The target is the lipoyl-binding domain of glycine cleavage system H protein from Aliivibrio fischeri.

Target sequence: TVTVGISDHAQGLLGDVVFVDLPEVDDEVTTGEGFSLVESVKAASDIYSPVTGVIVEINEELEDSPELVNEEPYESGWIARIK

Starting minibinder: PSVREAARELRRILIRARDVETLRVNYRILERLERRGRSPDRLAKAMIRAYADRIPEAARAVERLREGFREAGVSDEEQFRILRSILEAALRAQ

Modelled complex:
Amino acid sequence: TVTVGISDHAQGLLGDVVFVDLPEVDDEVTTGEGFSLVESVKAASDIYSPVTGVIVEINEELEDSPELVNEEPYESGWIARIK
Amino acid sequence: PSVREAARELRRILIRARDVETLRVNYRILERLERRGRSPDRLAKAMIRAYADRIPEAARAVERLREGFREAGVSDEEQFRILRSILEAALRAQ
Repeated sequence: TVTVGISDHAQGLLGDVVFVDLPEVDDEVTTGEGFSLVESVKAASDIYSPVTGVIVEINEELEDSPELVNEEPYESGWIARIK
Repeated sequence: PSVREAARELRRILIRARDVETLRVNYRILERLERRGRSPDRLAKAMIRAYADRIPEAARAVERLREGFREAGVSDEEQFRILRSILEAALRAQ
């Protein structure tokens, strides 16, 4: 199972995140496929899957607290888990 | 204030702000949320975040509209209609 998010460097380039378009549990993804989107006032970033698999968990906290992508990109700011 | 008063105030503020880039982002978010059947409250929260530092009076106006929606029990469909109307009016004014 792989946990996917954006790096600290990437969140810095985006600026303050205002919205995350989360995938749904049970969505199938392929390596290199964009499955989520992060929006800031400055830019949008597609989130690509590093593996082929099925989304087994999404970080629902990002619906109400998208700033976690900026504040804790490697902790509470994760987006999806793929098996 | 009533939903009508809050909506009119927000529209006025956004028209005067002339921040077309943020309006486009907010409109894209609206379309995504509506298409996926998600809560319009997520758009309101995104707008508050987008304006908080640069145009705080806009963020406060969105907060008041959110409160009005909650107090009046406005349906999700009607919330989207009102928010869409505001964003479209502001975009047309650019």

Every structure and binding outcome here comes from computation, not experiment.

## Trial 1

Do p.Ile29Tyr, p.Arg42Lys and p.Ala46Glu help or harm predicted binding relative to the parent, the best design so far?

They harm it, and the starting design stays. The variant cannot be placed reliably on the target. In the parent, Ile29 rests against target Phe19, Ala46 grazes target Val18 and Phe19, and Arg42 pairs with target Glu63. A bulky ring and a carboxylate may suit that hydrophobic patch poorly.

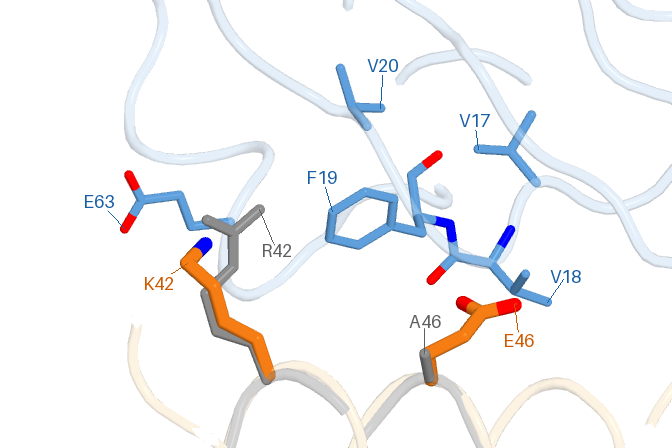
Changes p.Arg42Lys and p.Ala46Glu are overlaid on the parent's pose near target Val18, Phe19 and Glu63, with old side chains gray, new ones orange and target residues blue. Only one of the repeated predictions is pictured each time, with dashes for its possible hydrogen bonds; the text counts only contacts that most of the models share.

## Trial 2

Where does a variant with p.Glu21Ile, p.Arg32Val, p.Arg42Leu and p.Arg49Lys land relative to the parent?

Below it in predicted binding, with no dependable pose. The parent's Arg32 forms a salt bridge with target Asp21, and Arg49 hydrogen-bonds to the target backbone at Val18 and Asp64. Removing three interface arginines probably costs attraction to this acidic target.

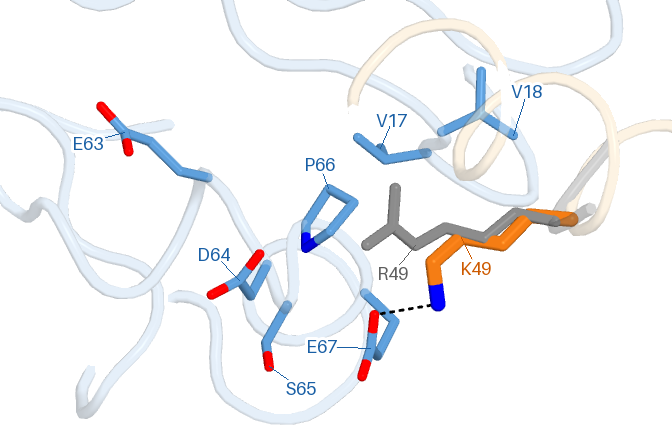
Change p.Arg49Lys is shown with target Val18, Asp64 and Pro66.

## Trial 3

Do p.Thr22Val, p.Tyr51Phe and p.Asp53Gln improve recognition of the target?

Yes, predicted recognition improves greatly, and this variant becomes the parent. Asp53 sits near the like charge of target Asp16; neutral Gln53 presumably relieves the repulsion. Val22 nestles against target Val41, which Thr22 only brushes, and binder Glu21 and Arg54 now reach that valine too. Position 51 has no steady contact. No single change can be credited.

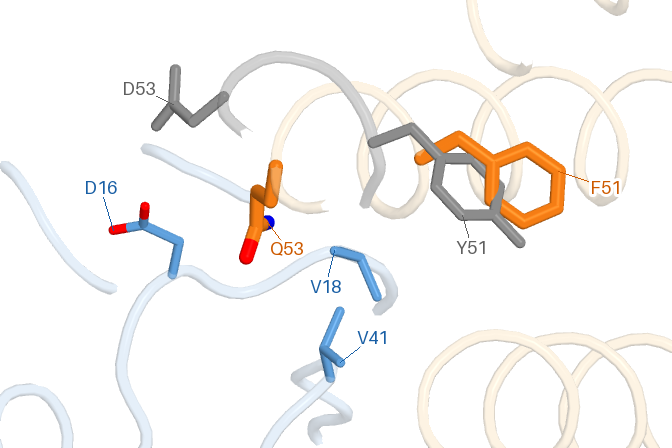
Changes p.Asp53Gln and p.Tyr51Phe are shown with target Asp16, Val18 and Val41.

## Trial 4

Do p.Leu33Gln, p.Arg42Leu, p.Lys45Met and p.Arg49Lys make the binder less effective?

Yes, it is predicted to be far less effective, and its placement is uncertain. Polar glutamine replaces a leucine touching target Phe19, while the charges pairing with target Glu63 and Asp64 disappear. Lys49 stays positive but lacks arginine's broad hydrogen-bonding group. The parent stays.

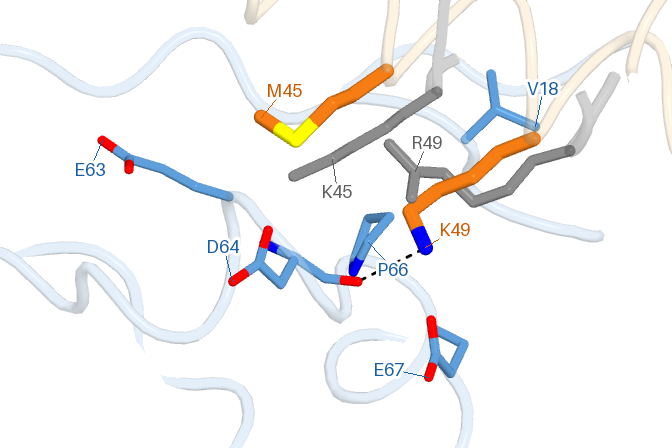
Changes p.Arg49Lys and p.Lys45Met are shown with target Val18, Asp64 and Pro66.

## Trial 5

With p.Glu21Gly, p.Val25Ile, p.Arg36Leu and p.Arg49Lys, is the binder stronger or weaker than the parent?

Much weaker, by prediction, with no trustworthy pose. The parent's Glu21 and Val25 lie against target Val41, and Arg36 engages target Asp21 and the backbone of target Leu22. Leucine cannot make those polar bonds, and glycine may loosen the binder's second helix.

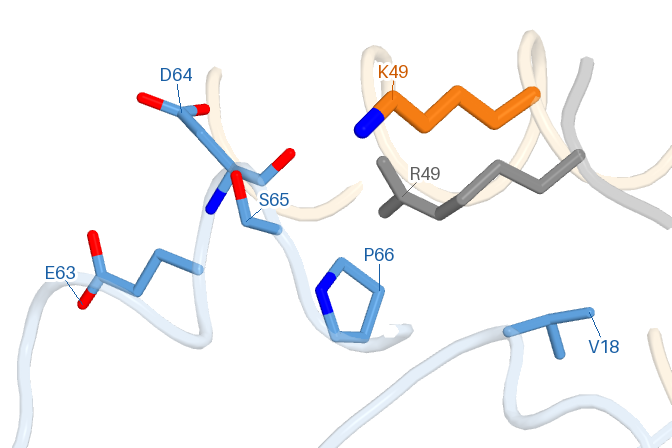
Change p.Arg49Lys is overlaid on the parent's pose near target Val18, Asp64 and Pro66.

## Trial 6

Do p.Ile29Leu, p.Leu33Ser and p.Arg36Val help or harm binding?

They harm predicted binding severely, leaving the pose unresolved. The parent's Ile29 and Leu33, a helical turn apart, both cover target Phe19. Reshaping one and shrinking the other may expose the ring, and Val36 cannot pair with target Asp21.

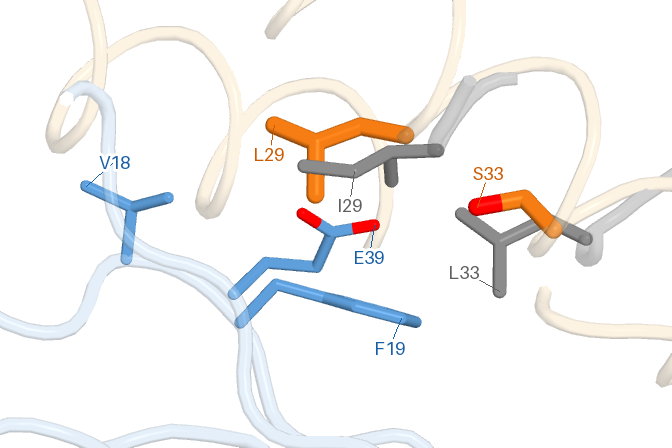
Changes p.Ile29Leu and p.Leu33Ser are overlaid on the parent's pose near target Phe19.

## Trial 7

Where do p.Arg28Phe and p.Leu33Ala put the design relative to the parent?

Far below it in predicted binding, without a credible pose. Phenylalanine offers no polar partner for target Glu39, which pairs with Arg28, and alanine is probably too short to replace Leu33 against target Phe19. Either could be responsible.

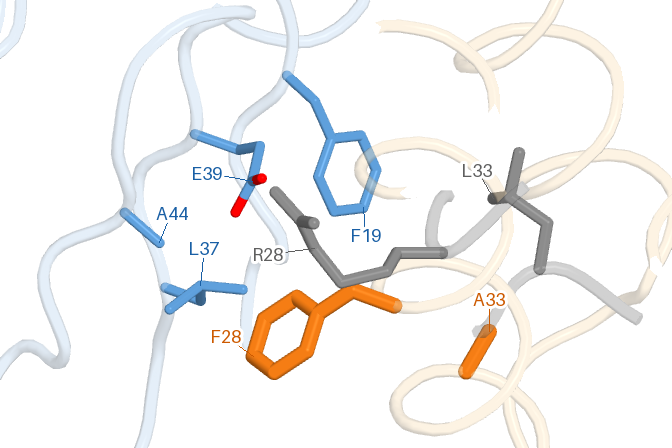
Changes p.Arg28Phe and p.Leu33Ala are shown with target Phe19 and Glu39.

## Trial 8

Do p.Arg36Asp, p.Arg38Leu, p.Lys45Arg and p.Arg54Gln confer better recognition?

No, predicted recognition worsens sharply, and no reliable pose emerges. In the parent, Arg36 and the loop residue Arg38 pair with target Asp21 and Glu24. Asp36 probably turns attraction into repulsion, and Leu38 has no charge to offer.

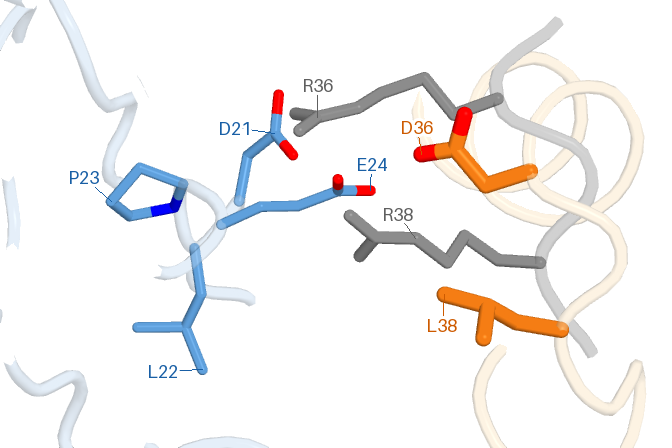
Changes p.Arg36Asp and p.Arg38Leu are shown with target Asp21 and Glu24.

## Trial 9

Do p.Leu33Arg, p.Arg38Tyr and p.Lys45Met render the binder less effective?

Yes, far less in the prediction, which cannot settle its position. The charges that pair with target Glu24 and Asp64 go, while a new one replaces the leucine beside target Phe19. Where positive charge sits appears to matter.

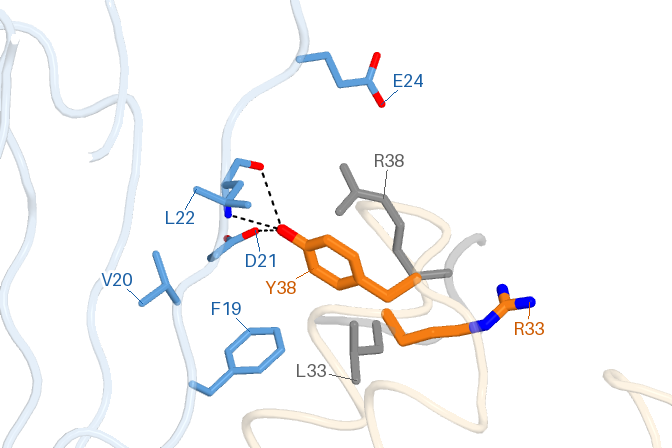
Changes p.Arg38Tyr and p.Leu33Arg are shown with target Phe19 and Glu24.

## Trial 10

Do p.Ala6Leu, p.Arg28Ser, p.Arg42Ile and p.Gly68Ala give a stronger binder or a weaker one?

A stronger one, as modelled, and it becomes the parent. Ser28 replaces a salt bridge to target Glu39 with a hydrogen bond. Ile42 touches target Glu63 but gives up arginine's polar bonds; binder Arg38 takes over the salt bridge, leaving target Glu24. Both replaced arginines thus seem dispensable. Leu6 and Ala68 make no steady target contact but might stabilize their helices.

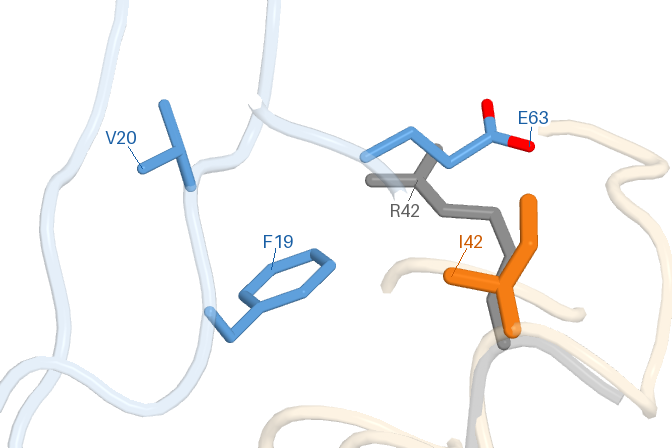
Change p.Arg42Ile is shown with target Phe19, Val20 and Glu63.

## Trial 11

Do p.Glu21Ile, p.Arg36Thr and p.Ala46Ser help or harm binding?

They do great harm to predicted binding, and the pose becomes uncertain. The parent's Arg36 now reaches both Asp21 and Glu24 on the target, and short, neutral threonine cannot supply those salt bridges. The other changes, beside target Val41 and Val18, may share the blame.

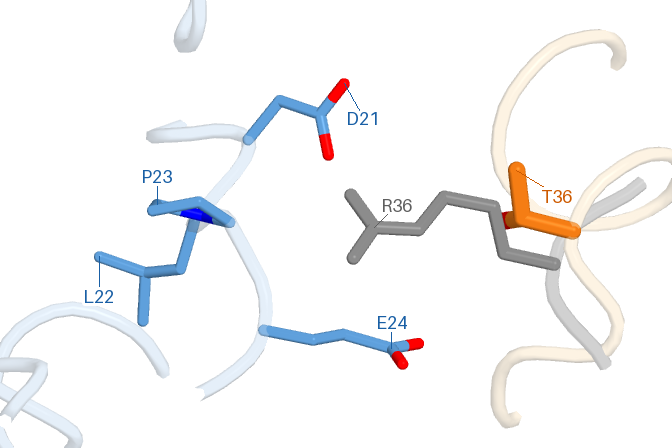
Change p.Arg36Thr is shown with target Asp21, Leu22 and Glu24.

## Trial 12

Where does the variant with p.Ser28Asn, p.Ala50Leu and p.Arg54Phe land?

Far below the parent in predicted binding. Asn28 loses the hydrogen bond to target Glu39. Leu50 reaches past target Val18 to Val41, which Phe54 also touches, but binder Glu21, Val22 and Val25 all lose hold of that valine. The bulkier third helix may be crowding out the second.

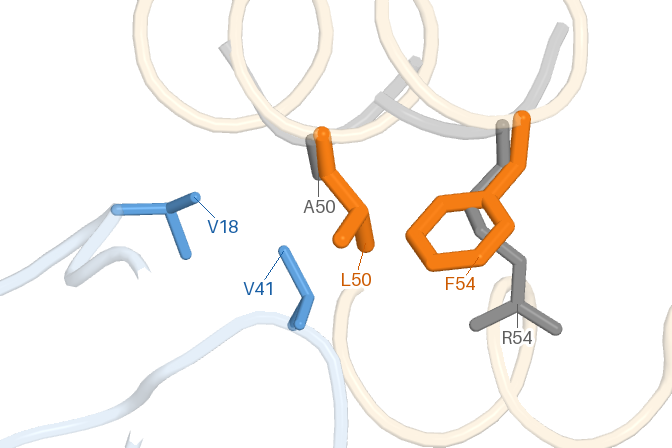
Changes p.Ala50Leu and p.Arg54Phe are shown with target Val18 and Val41.

## Trial 13

Do p.Leu33Ile and p.Ser85Glu improve recognition?

Yes, computed recognition improves, and both carry forward. Ile33 keeps leucine's contact with target Phe19, while binder Arg32 settles against target Phe19 and Asp21. Binder Arg38 gains a hydrogen bond to the backbone of target Leu22, though Arg36 releases target Glu24. Position 85 has no steady contact, and which change matters is unclear.

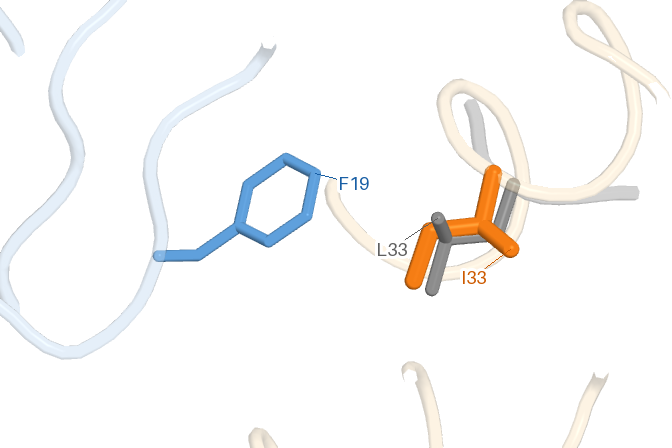
Change p.Leu33Ile is shown with target Phe19.

## Trial 14

Do p.Leu6Ala, p.Val25Thr and p.Gln53Glu make the binder less effective?

Yes, it is predicted to be less effective. Thr25 keeps valine's contacts and adds a hydrogen bond to the backbone of target Val41. However, Glu53 restores a negative charge beside target Asp16, and binder Arg54 leaves target Val41. Repulsion plausibly outweighs the new bond, although the reversal at position 6 may contribute.

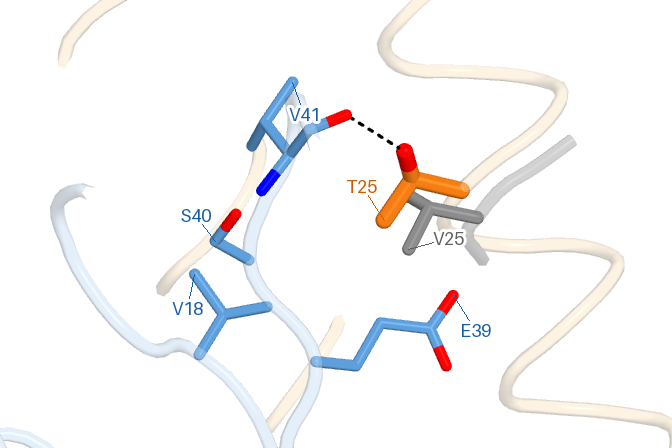
Change p.Val25Thr is shown with target Glu39, Ser40 and Val41.

## Trial 15

With p.Arg4Glu, p.Ile33Leu and p.Ala72Arg, is the binder stronger or weaker?

Neither; predicted binding is about equal, so the parent stays. Leu33 still meets target Phe19, and binder Ile42 gains contact with that ring as Arg32 loses it. Positions 4 and 72 have no steady target contact.

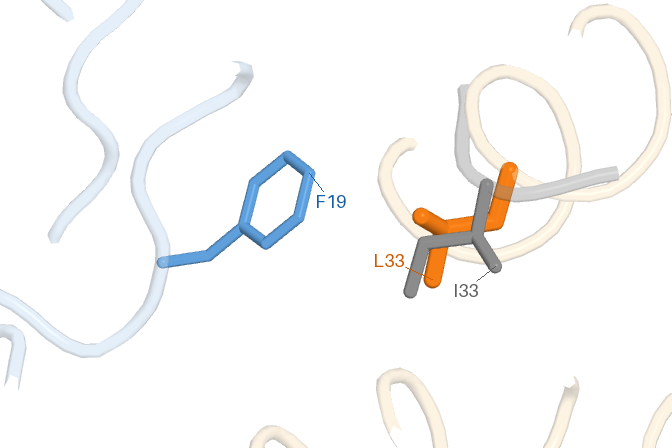
Change p.Ile33Leu is shown with target Phe19.

## Trial 16

Do p.Ile33Leu and p.Ala72Arg alone help or harm binding?

Neither, really, in the prediction, and the parent remains. Leu33 keeps touching target Phe19, although binder Arg32 slips from target Phe19 and Glu39. Comparison with trial 15 suggests that p.Arg4Glu matters little. Leucine and isoleucine look similarly suitable, which cautions against crediting Ile33 for the gain in trial 13.

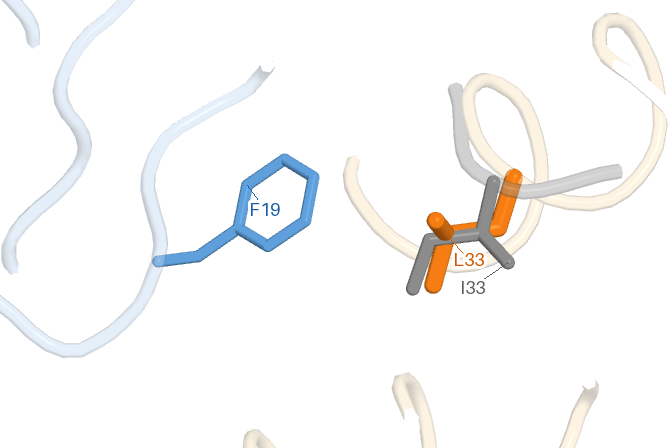
Change p.Ile33Leu is drawn beside target Phe19.

## Trial 17

Where do p.Ser28Ala, p.Lys45Arg and p.Gln53Ser leave the design?

Below the parent in predicted binding. Arg45 preserves the salt bridge to target Asp64, but Ala28 cannot hydrogen-bond to target Glu39, and Ser53 loses glutamine's light contacts. Binder Arg32 and Arg54 also release target Glu39 and Val41, respectively. The smaller side chains seem the likelier cause.

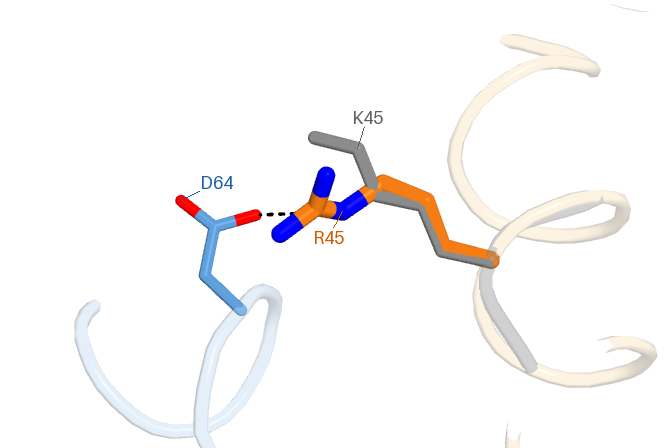
Change p.Lys45Arg is shown with target Asp64.

## Trial 18

Do p.Arg32Ile, p.Ala46Arg and p.Arg49Gln confer better recognition?

No, predicted recognition is far worse, with no dependable placement. Isoleucine cannot reproduce Arg32's salt bridges to target Asp21 and Glu39. Arginine may not fit where Ala46 lies against target Phe19, and glutamine may fall short of Arg49's contacts with target Val18 and Pro66.

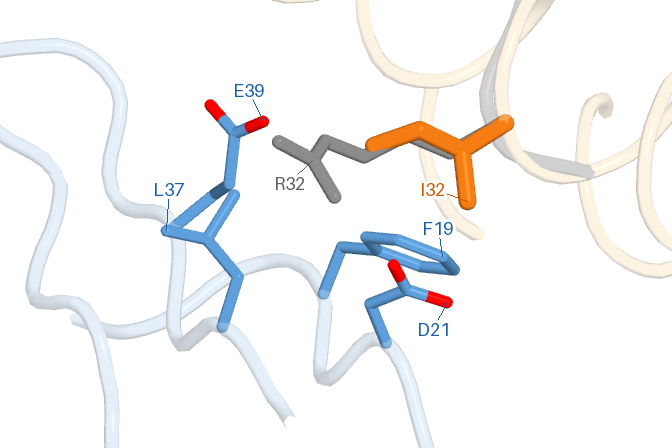
Change p.Arg32Ile is overlaid on the parent's pose near target Phe19, Asp21, Leu37 and Glu39.

## Trial 19

Do p.Glu21Phe, p.Val22Ala, p.Lys45Ala and p.Gln53Arg render the binder less effective?

Yes, far less effective by prediction. Arg53 gains a salt bridge to target Asp16, and Phe21 touches target Lys42 as well as Val41. Yet Ala22 and Val25 lose target Val41, and Ala45 loses target Asp64. The new contacts apparently cannot repay those losses.

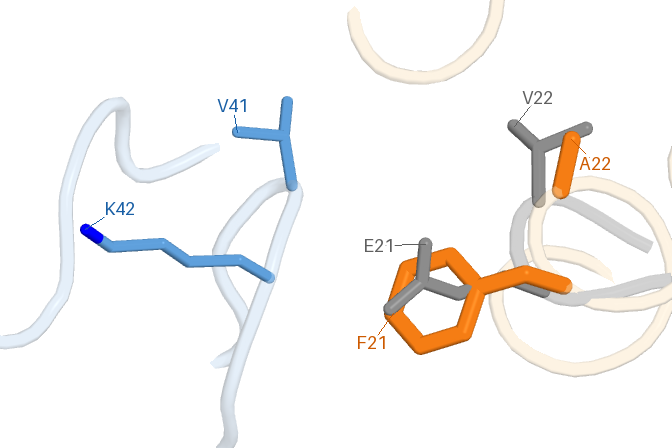
Changes p.Glu21Phe and p.Val22Ala are shown with target Val41 and Lys42.

## What the predictions favor

The best design comes from trial 13 and retains the changes from trials 3 and 10. It is predicted to bind far better than the start, with a confidently modelled interface.

Final sequence: PSVRELARELRRILIRARDVEVLRVNYSILERIERRGRSPDILAKAMIRAFAQRIPEAARAVERLREAFREAGVSDEEQFRILREILEAALRAQ

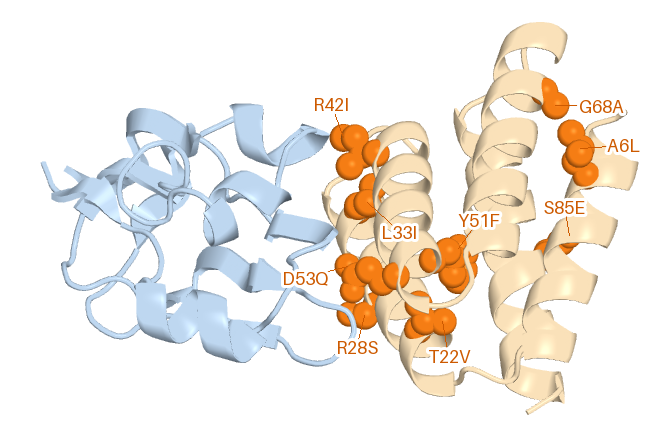
The final complex shows the target in pale blue, the binder in pale orange and side chains differing from the start as orange spheres.

The predictions favor snug hydrophobic contact from the binder's second and third helices. Ile29, isoleucine or leucine at 33, and Ala46 cover target Phe19. Ala50 meets target Val18, while Val22, Val25 and the side chains of Glu21 and Arg54 surround target Val41.

Around these patches, they favor partners for the target's acids: Arg32 and Arg36 for Asp21, Ser28 and Arg32 for Glu39, and Lys45 for Asp64. Binder Arg38 and Arg49 hydrogen-bond to the target backbone, whereas position 42 needs no charge.

They disfavor an acid at binder position 53, where neutral glutamine serves, small or polar residues at 33, extra bulk at 50 and 54, and replacing Arg32, Arg36 or Arg49. These preferences are inferences, since every trial combines changes.